# Reading the interface of a minibinder and an excinuclease domain protein

The target, a bacterial excinuclease ABC C subunit domain protein: MSPRRDWNVYMIRCTDGSLYTGIATDVQRRFREHRSGGVRAAKYFRGHHPEGIVFSRKVGSRRSALMVEAKIKKASKQVKEALIADPPLIDPWMPTGCKG

The starting design, a 78-residue minibinder: QEERRRRRARRFLRRMARELNRLEKSPKASRADKHRARSIKRLVRRILREVPQIDIKKLALILTFLFAMLIELIAAAQ

Structure prediction before any mutation:
Amino acid sequence: MSPRRDWNVYMIRCTDGSLYTGIATDVQRRFREHRSGGVRAAKYFRGHHPEGIVFSRKVGSRRSALMVEAKIKKASKQVKEALIADPPLIDPWMPTGCKG
Amino acid sequence: QEERRRRRARRFLRRMARELNRLEKSPKASRADKHRARSIKRLVRRILREVPQIDIKKLALILTFLFAMLIELIAAAQ
């Protein structure tokens, strides 16, 4: 039994080429919620059709995942494409975790 | 043409590694900044080893990312 769950940061590619960034404990379940278009889907997907998960990385605490999410959201499209092309590039943004 | 771009990329990566070494030894840089410098340096060293094999378009994206990270780190360490 796990008393806590790790949060992940992820990006979804939409059919128009745009990228959505979010956090979740279960990225596959969150993607299915977004794709369903129901009340649990982010409003972003009302105007953008989600095609697939193109980046996912386990971070740890919710606080740490939110910090990494913010860095990705501030980044240019070109920087986000670099992360998709070579996921370990995210490593310097990852919190030390054990120092928290 | 591609070989010229790869040589330029290697020079750029080596220069980045030198700057990161300076940051790691700087008394002005915080412990967190030095840790980040070390993390970026690991990436720089990996990419430097892989330059001959990396697709040239992908290499350009990676260099852009690494440079942006270095610039942000330098600004933070002031």

The binder's helices 2 and 3 face a mostly helical target site running from Q78 to T96, with K71 nearby. Nonpolar V79, A82, L83, P88, L89, P92 and W93 lie among acidic E81, D86 and D91.

All structures and binding outcomes here are computational predictions, not laboratory measurements. Each variant makes substitutions in the incumbent, the best binder so far, and is compared with it.

## 1. I40L, D55E, M69N

I40 rests on the target's P92, and M69 on P92 and W93; loop residue D55 has no lasting partner. This variant is predicted to perform worse than the incumbent.

L40 keeps its contact, E55 gains none, and N69 trades packing for a hydrogen bond to W93. No single cause stands out.

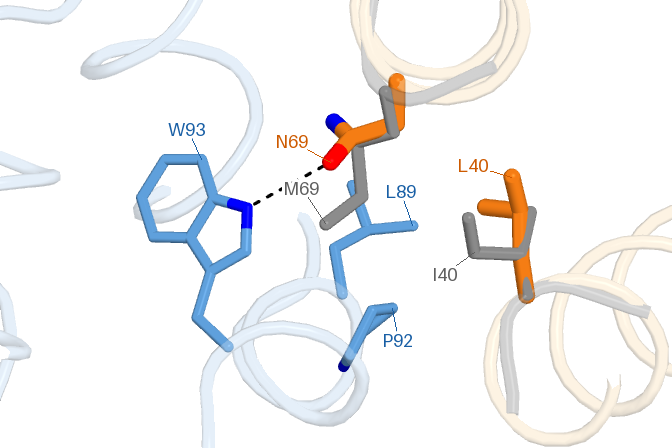
M69N and I40L beside target L89, P92 and W93, with old side chains gray, new ones orange and target residues blue. Dashes in these pictures mark polar contacts in a single prediction; the text goes by what most predictions agree on, which may be fewer bonds.

## 2. R36I, F65W, M69Y

R36 sits near the target's like-charged K71, F65 nestles among V79, A82, L83, L89 and W93, and M69 covers P92 and W93. The modelled complex seems far more loosely bound.

I36 grazes P92 and Y69 retains methionine's partners. W65 exchanges A82 and W93 for P92, while the binder's L66 loses L89. The larger rings may crowd this patch.

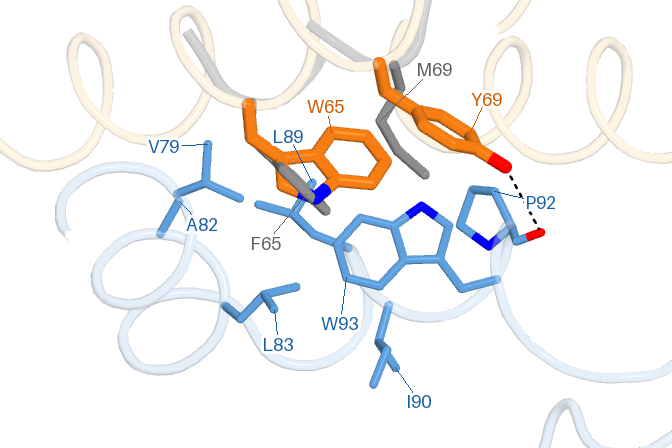
F65W and M69Y near target V79, L83, L89, P92 and W93.

## 3. S39Y, K58M, I62H

S39 touches the target's P92, K58 touches A85, and I62 touches D86 and L89. The binder ends up binding far worse in the prediction.

No reliable pose emerges. Tyrosine might overfill serine's space, or histidine might suit L89 poorly.

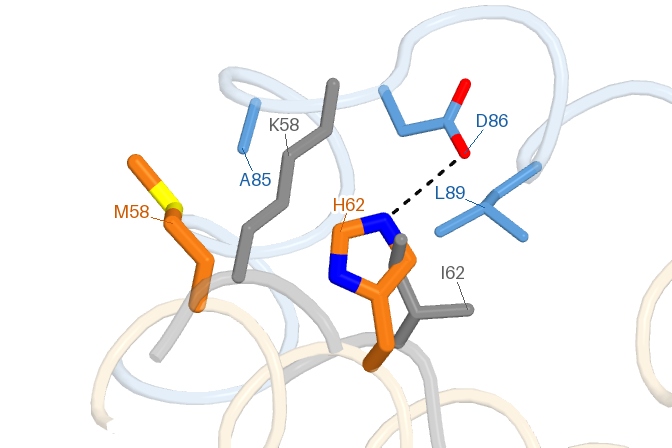
I62H and K58M near target A85, D86 and L89.

## 4. L43N, R46W, L61V

L43 lies against the target's P88, L89 and P92, R46 forms a salt bridge with D86, and L61 meets E81 and A82. The computed effect on binding is strongly unfavorable.

The binder's placement is uncertain. Tryptophan cannot supply arginine's charge, and the smaller N43 and V61 may also cost packing.

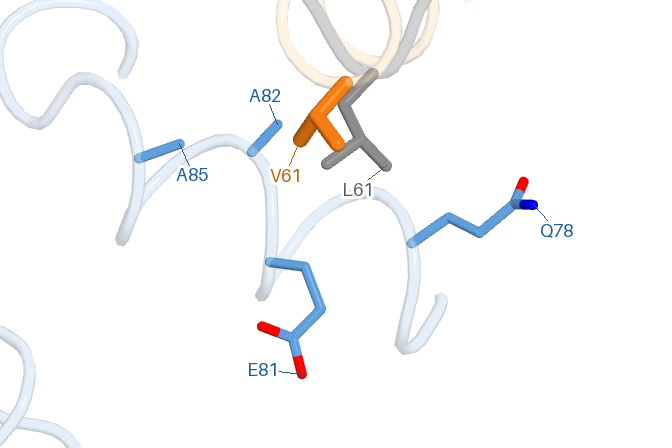
L61V near target Q78, E81, A82 and A85.

## 5. L66F

L66, on helix 3, leans on the target's L89. The substitution is predicted to strengthen binding.

F66 has the same partner, but its broader ring plausibly covers that leucine more fully. The gain belongs to this lone substitution, which enters the incumbent.

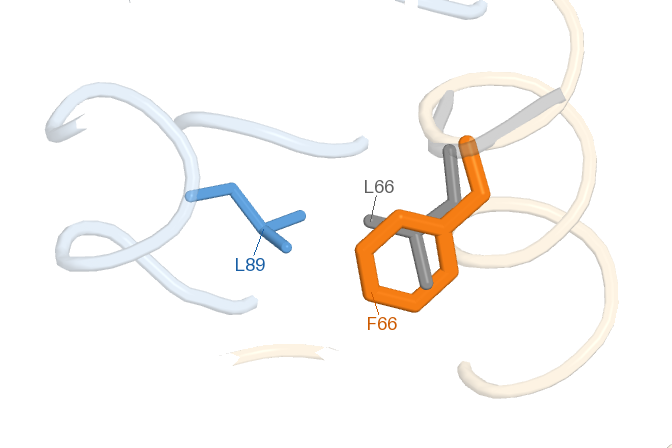
L66F beside target L89.

## 6. R31P, R36F, L43R

R31 has no persistent contact, R36 now rests on the target's P92, and L43 spans P88, L89 and P92. These substitutions are expected to leave the binder holding far less tightly.

P31 stays unengaged, though proline can disrupt a helix, and F36 reaches P92 and W93. R43 touches P88 and pairs with D86, while the binder's R46 loses that bridge and M69 loses P92. The arginines may compete.

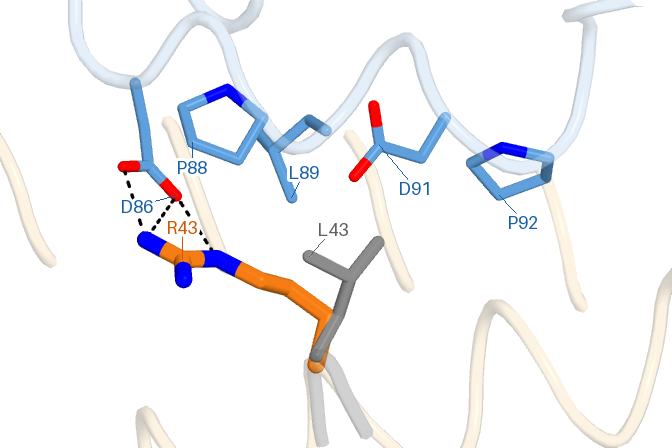
L43R near target D86, P88, L89 and P92.

## 7. L43H, T64I, F67A

L43 contacts the target's P88, L89 and P92, T64 skims Q78 and V79, and F67 has no regular partner. This variant is predicted to outperform the incumbent.

H43 lies against P88 and D91, hydrogen bonding to D91 and the P88 backbone. I64 settles on Q78, A67 remains unengaged, and the binder's F65 loses W93. Histidine's polar ring and isoleucine's packing could both contribute. All three substitutions carry forward.

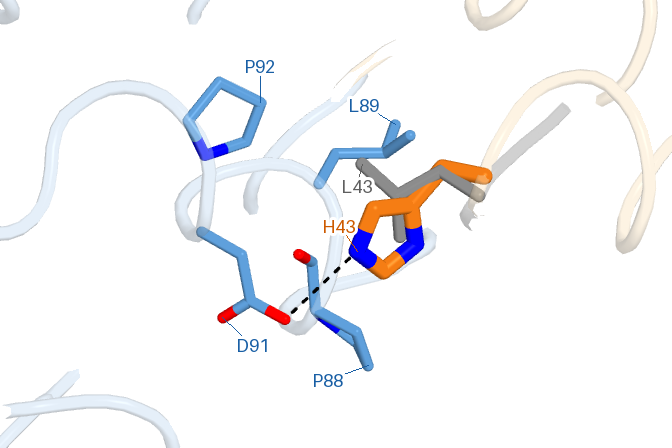
L43H near target P88, L89, D91 and P92.

## 8. I47K, K58L, F66V

I47 brushes the target's D86, K58 rests on A85, and F66 on L89. The computed complex looks much more loosely bound.

It has no dependable pose. Valine probably covers less of L89, though the other substitutions may matter as much.

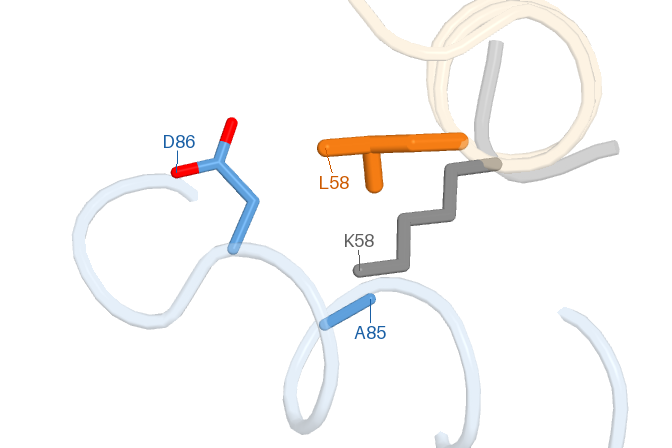
K58L beside target A85 and D86.

## 9. R36M, I40L, M69N

R36 lies near the target's K71 and hydrogen bonds to the P92 backbone. I40 touches P92, and M69 touches P92 and W93. The binder ends up with better predicted binding, and all three substitutions are kept.

M36 and L40 sit on P92, N69 both touches and hydrogen bonds to W93, and the binder's F65 regains W93. Removing repulsion from K71 may help. I40L and M69N also appeared in variant 1, so a group's result need not describe each member.

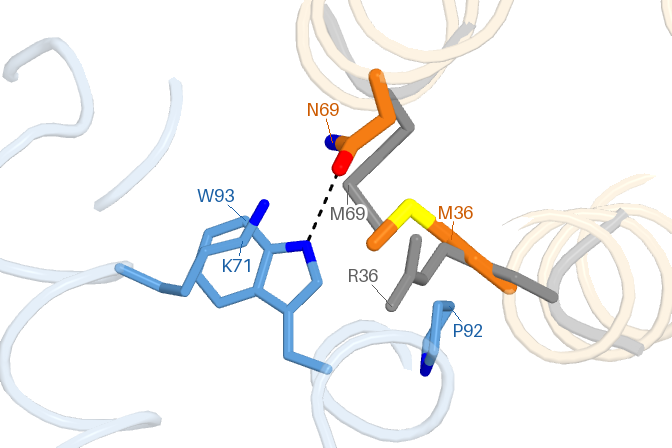
R36M and M69N near target K71, P92 and W93.

## 10. R46Y

R46, on helix 2, forms the salt bridge with the target's D86. The predicted effect on binding is highly unfavorable.

Y46 finds no stable partner. The binder's H43 shifts onto P92 and loses its P88 backbone bond, and L61 leaves Q78. This lone substitution suggests that the charge pair helps position both helices.

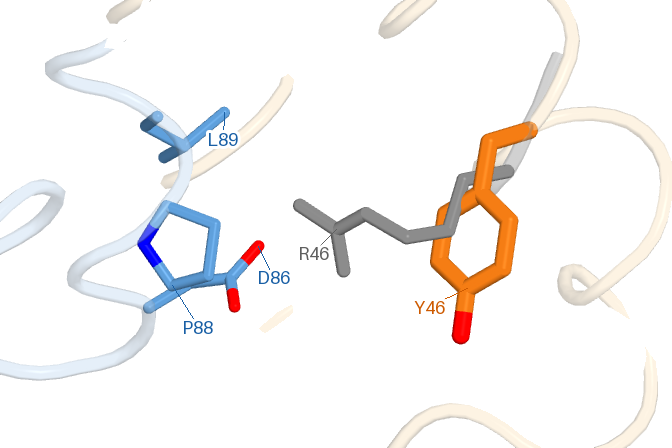
R46Y near target D86, P88 and L89.

## 11. S39N, H43R, F66I

S39 meets the target's P92, H43 hydrogen bonds to P88 and D91, and F66 covers L89. In the model, these substitutions greatly weaken binding.

No trustworthy arrangement appears. Arginine may be too long to reproduce histidine's bonds, and isoleucine lacks phenylalanine's breadth.

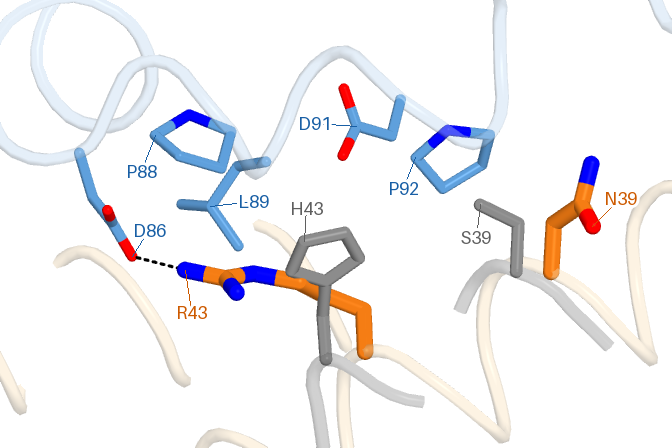
H43R and S39N near target P88, D91 and P92.

## 12. L40R, R46Y, I47H

L40 touches the target's P92, R46 pairs with D86, and I47 grazes D86. The binder is expected to hold the target much less tightly.

The pose is unresolved. R46Y was costly alone, so the other substitutions cannot be judged separately.

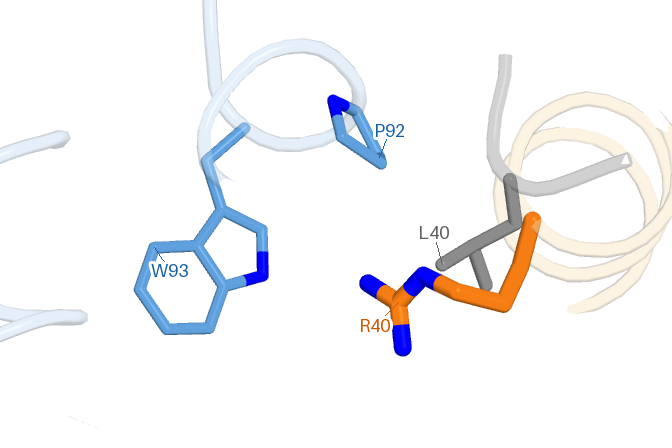
L40R beside target P92 and W93.

## 13. H35W, S39L, I47R

H35 rests on the target's T96, S39 on P92, and I47 lightly on D86. This variant's predicted performance falls far below the incumbent's.

W35 disengages, L39 meets T96, and R47 bridges to D86. The binder's H43 moves from P88 to P92 and loses its hydrogen bonds. Helix 2 may have shifted, at a cost the new bridge cannot repay.

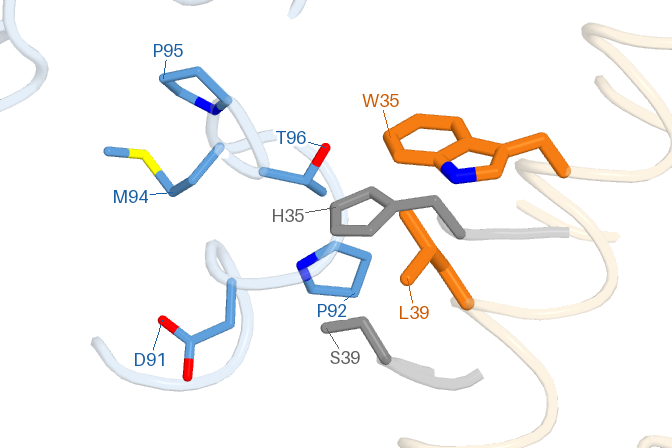
S39L and H35W near target D91, P92 and T96.

## 14. I47L, L61I, I64Y

I47 skims the target's D86, L61 contacts Q78, E81 and A82, and I64 contacts Q78. The predicted complex seems far looser.

Its geometry is too uncertain to explain why. Isoleucine branches closer to the backbone than leucine and tyrosine is bulky, so either might fit poorly near Q78.

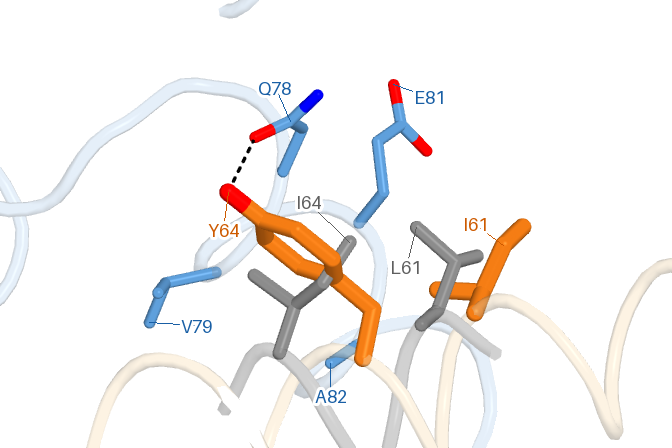
L61I and I64Y near target Q78, V79, E81 and A82.

## 15. R46Y, L61G, F65M

R46 pairs with the target's D86, L61 covers Q78, E81 and A82, and F65 fills the patch from V79 to W93. The binder comes out with far worse computed binding.

No convincing pose forms. Beyond the known cost of R46Y, glycine removes a side chain and methionine forfeits a ring, probably thinning the packing.

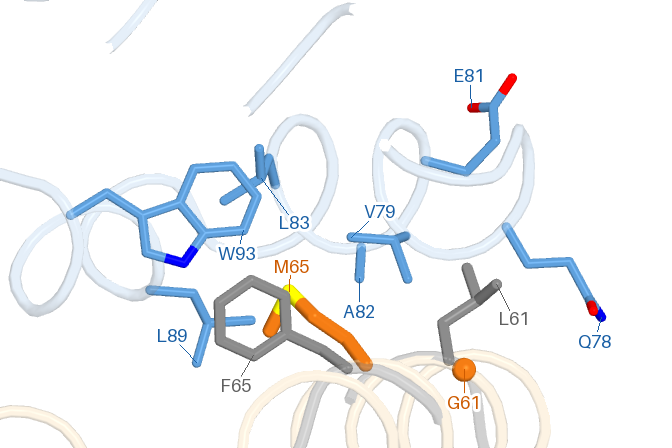
F65M and L61G near target Q78, A82, L83 and W93, with the variant overlaid on the incumbent's pose.

## 16. H43F, F65L, N69I

H43 hydrogen bonds to the target's P88 and D91, F65 occupies the nonpolar patch, and N69 bonds to W93. The modelled effect on binding is very unfavorable.

F43 and I69 both pack, reaching P92, but neither side chain can hydrogen bond. L65 loses V79 and W93, the binder's I62 loses D86, and its E72 bonds to W93. Nonpolar contact apparently cannot offset these losses.

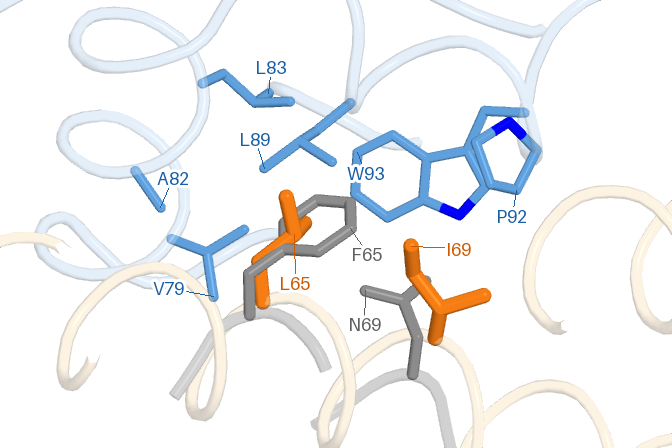
F65L and N69I near target V79, L89, P92 and W93.

## What this target wants

The best design is variant 9, carrying R36M, I40L, L43H, T64I, L66F, F67A and M69N. Its modelled interface is confident, and its predicted binding is far better than the starting design's.

Its sequence: QEERRRRRARRFLRRMARELNRLEKSPKASRADKHMARSLKRHVRRILREVPQIDIKKLALILIFFAANLIELIAAAQ

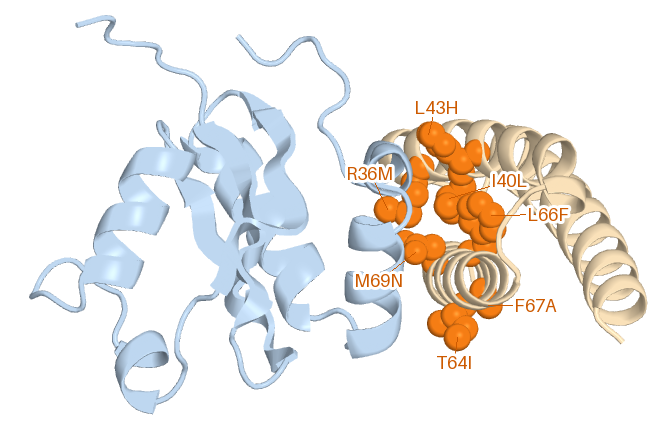
The final complex, with the target pale blue, the binder pale orange and substituted side chains as orange spheres.

The predictions most clearly favor the binder's R46 opposite the target's D86, and F66 against L89, each tested alone.

Grouped substitutions give softer guidance. On helix 3, the predictions favor phenylalanine at 65 in the nonpolar patch, flanked by aliphatic L61, I62 and I64. The binder's N69 bonds to the target's W93, its K58 to the A85 backbone, and its E72 pairs with K71. On helix 2, they favor histidine at 43 for bonding to the target's P88 and D91, and small S39 with nonpolar M36 and L40 around P92, while H35 meets T96.

They argue against removing the charge at binder position 46 and, more tentatively, against arginine at 43 or 47, enlarging 39, resizing 65, or shrinking 61 or 66.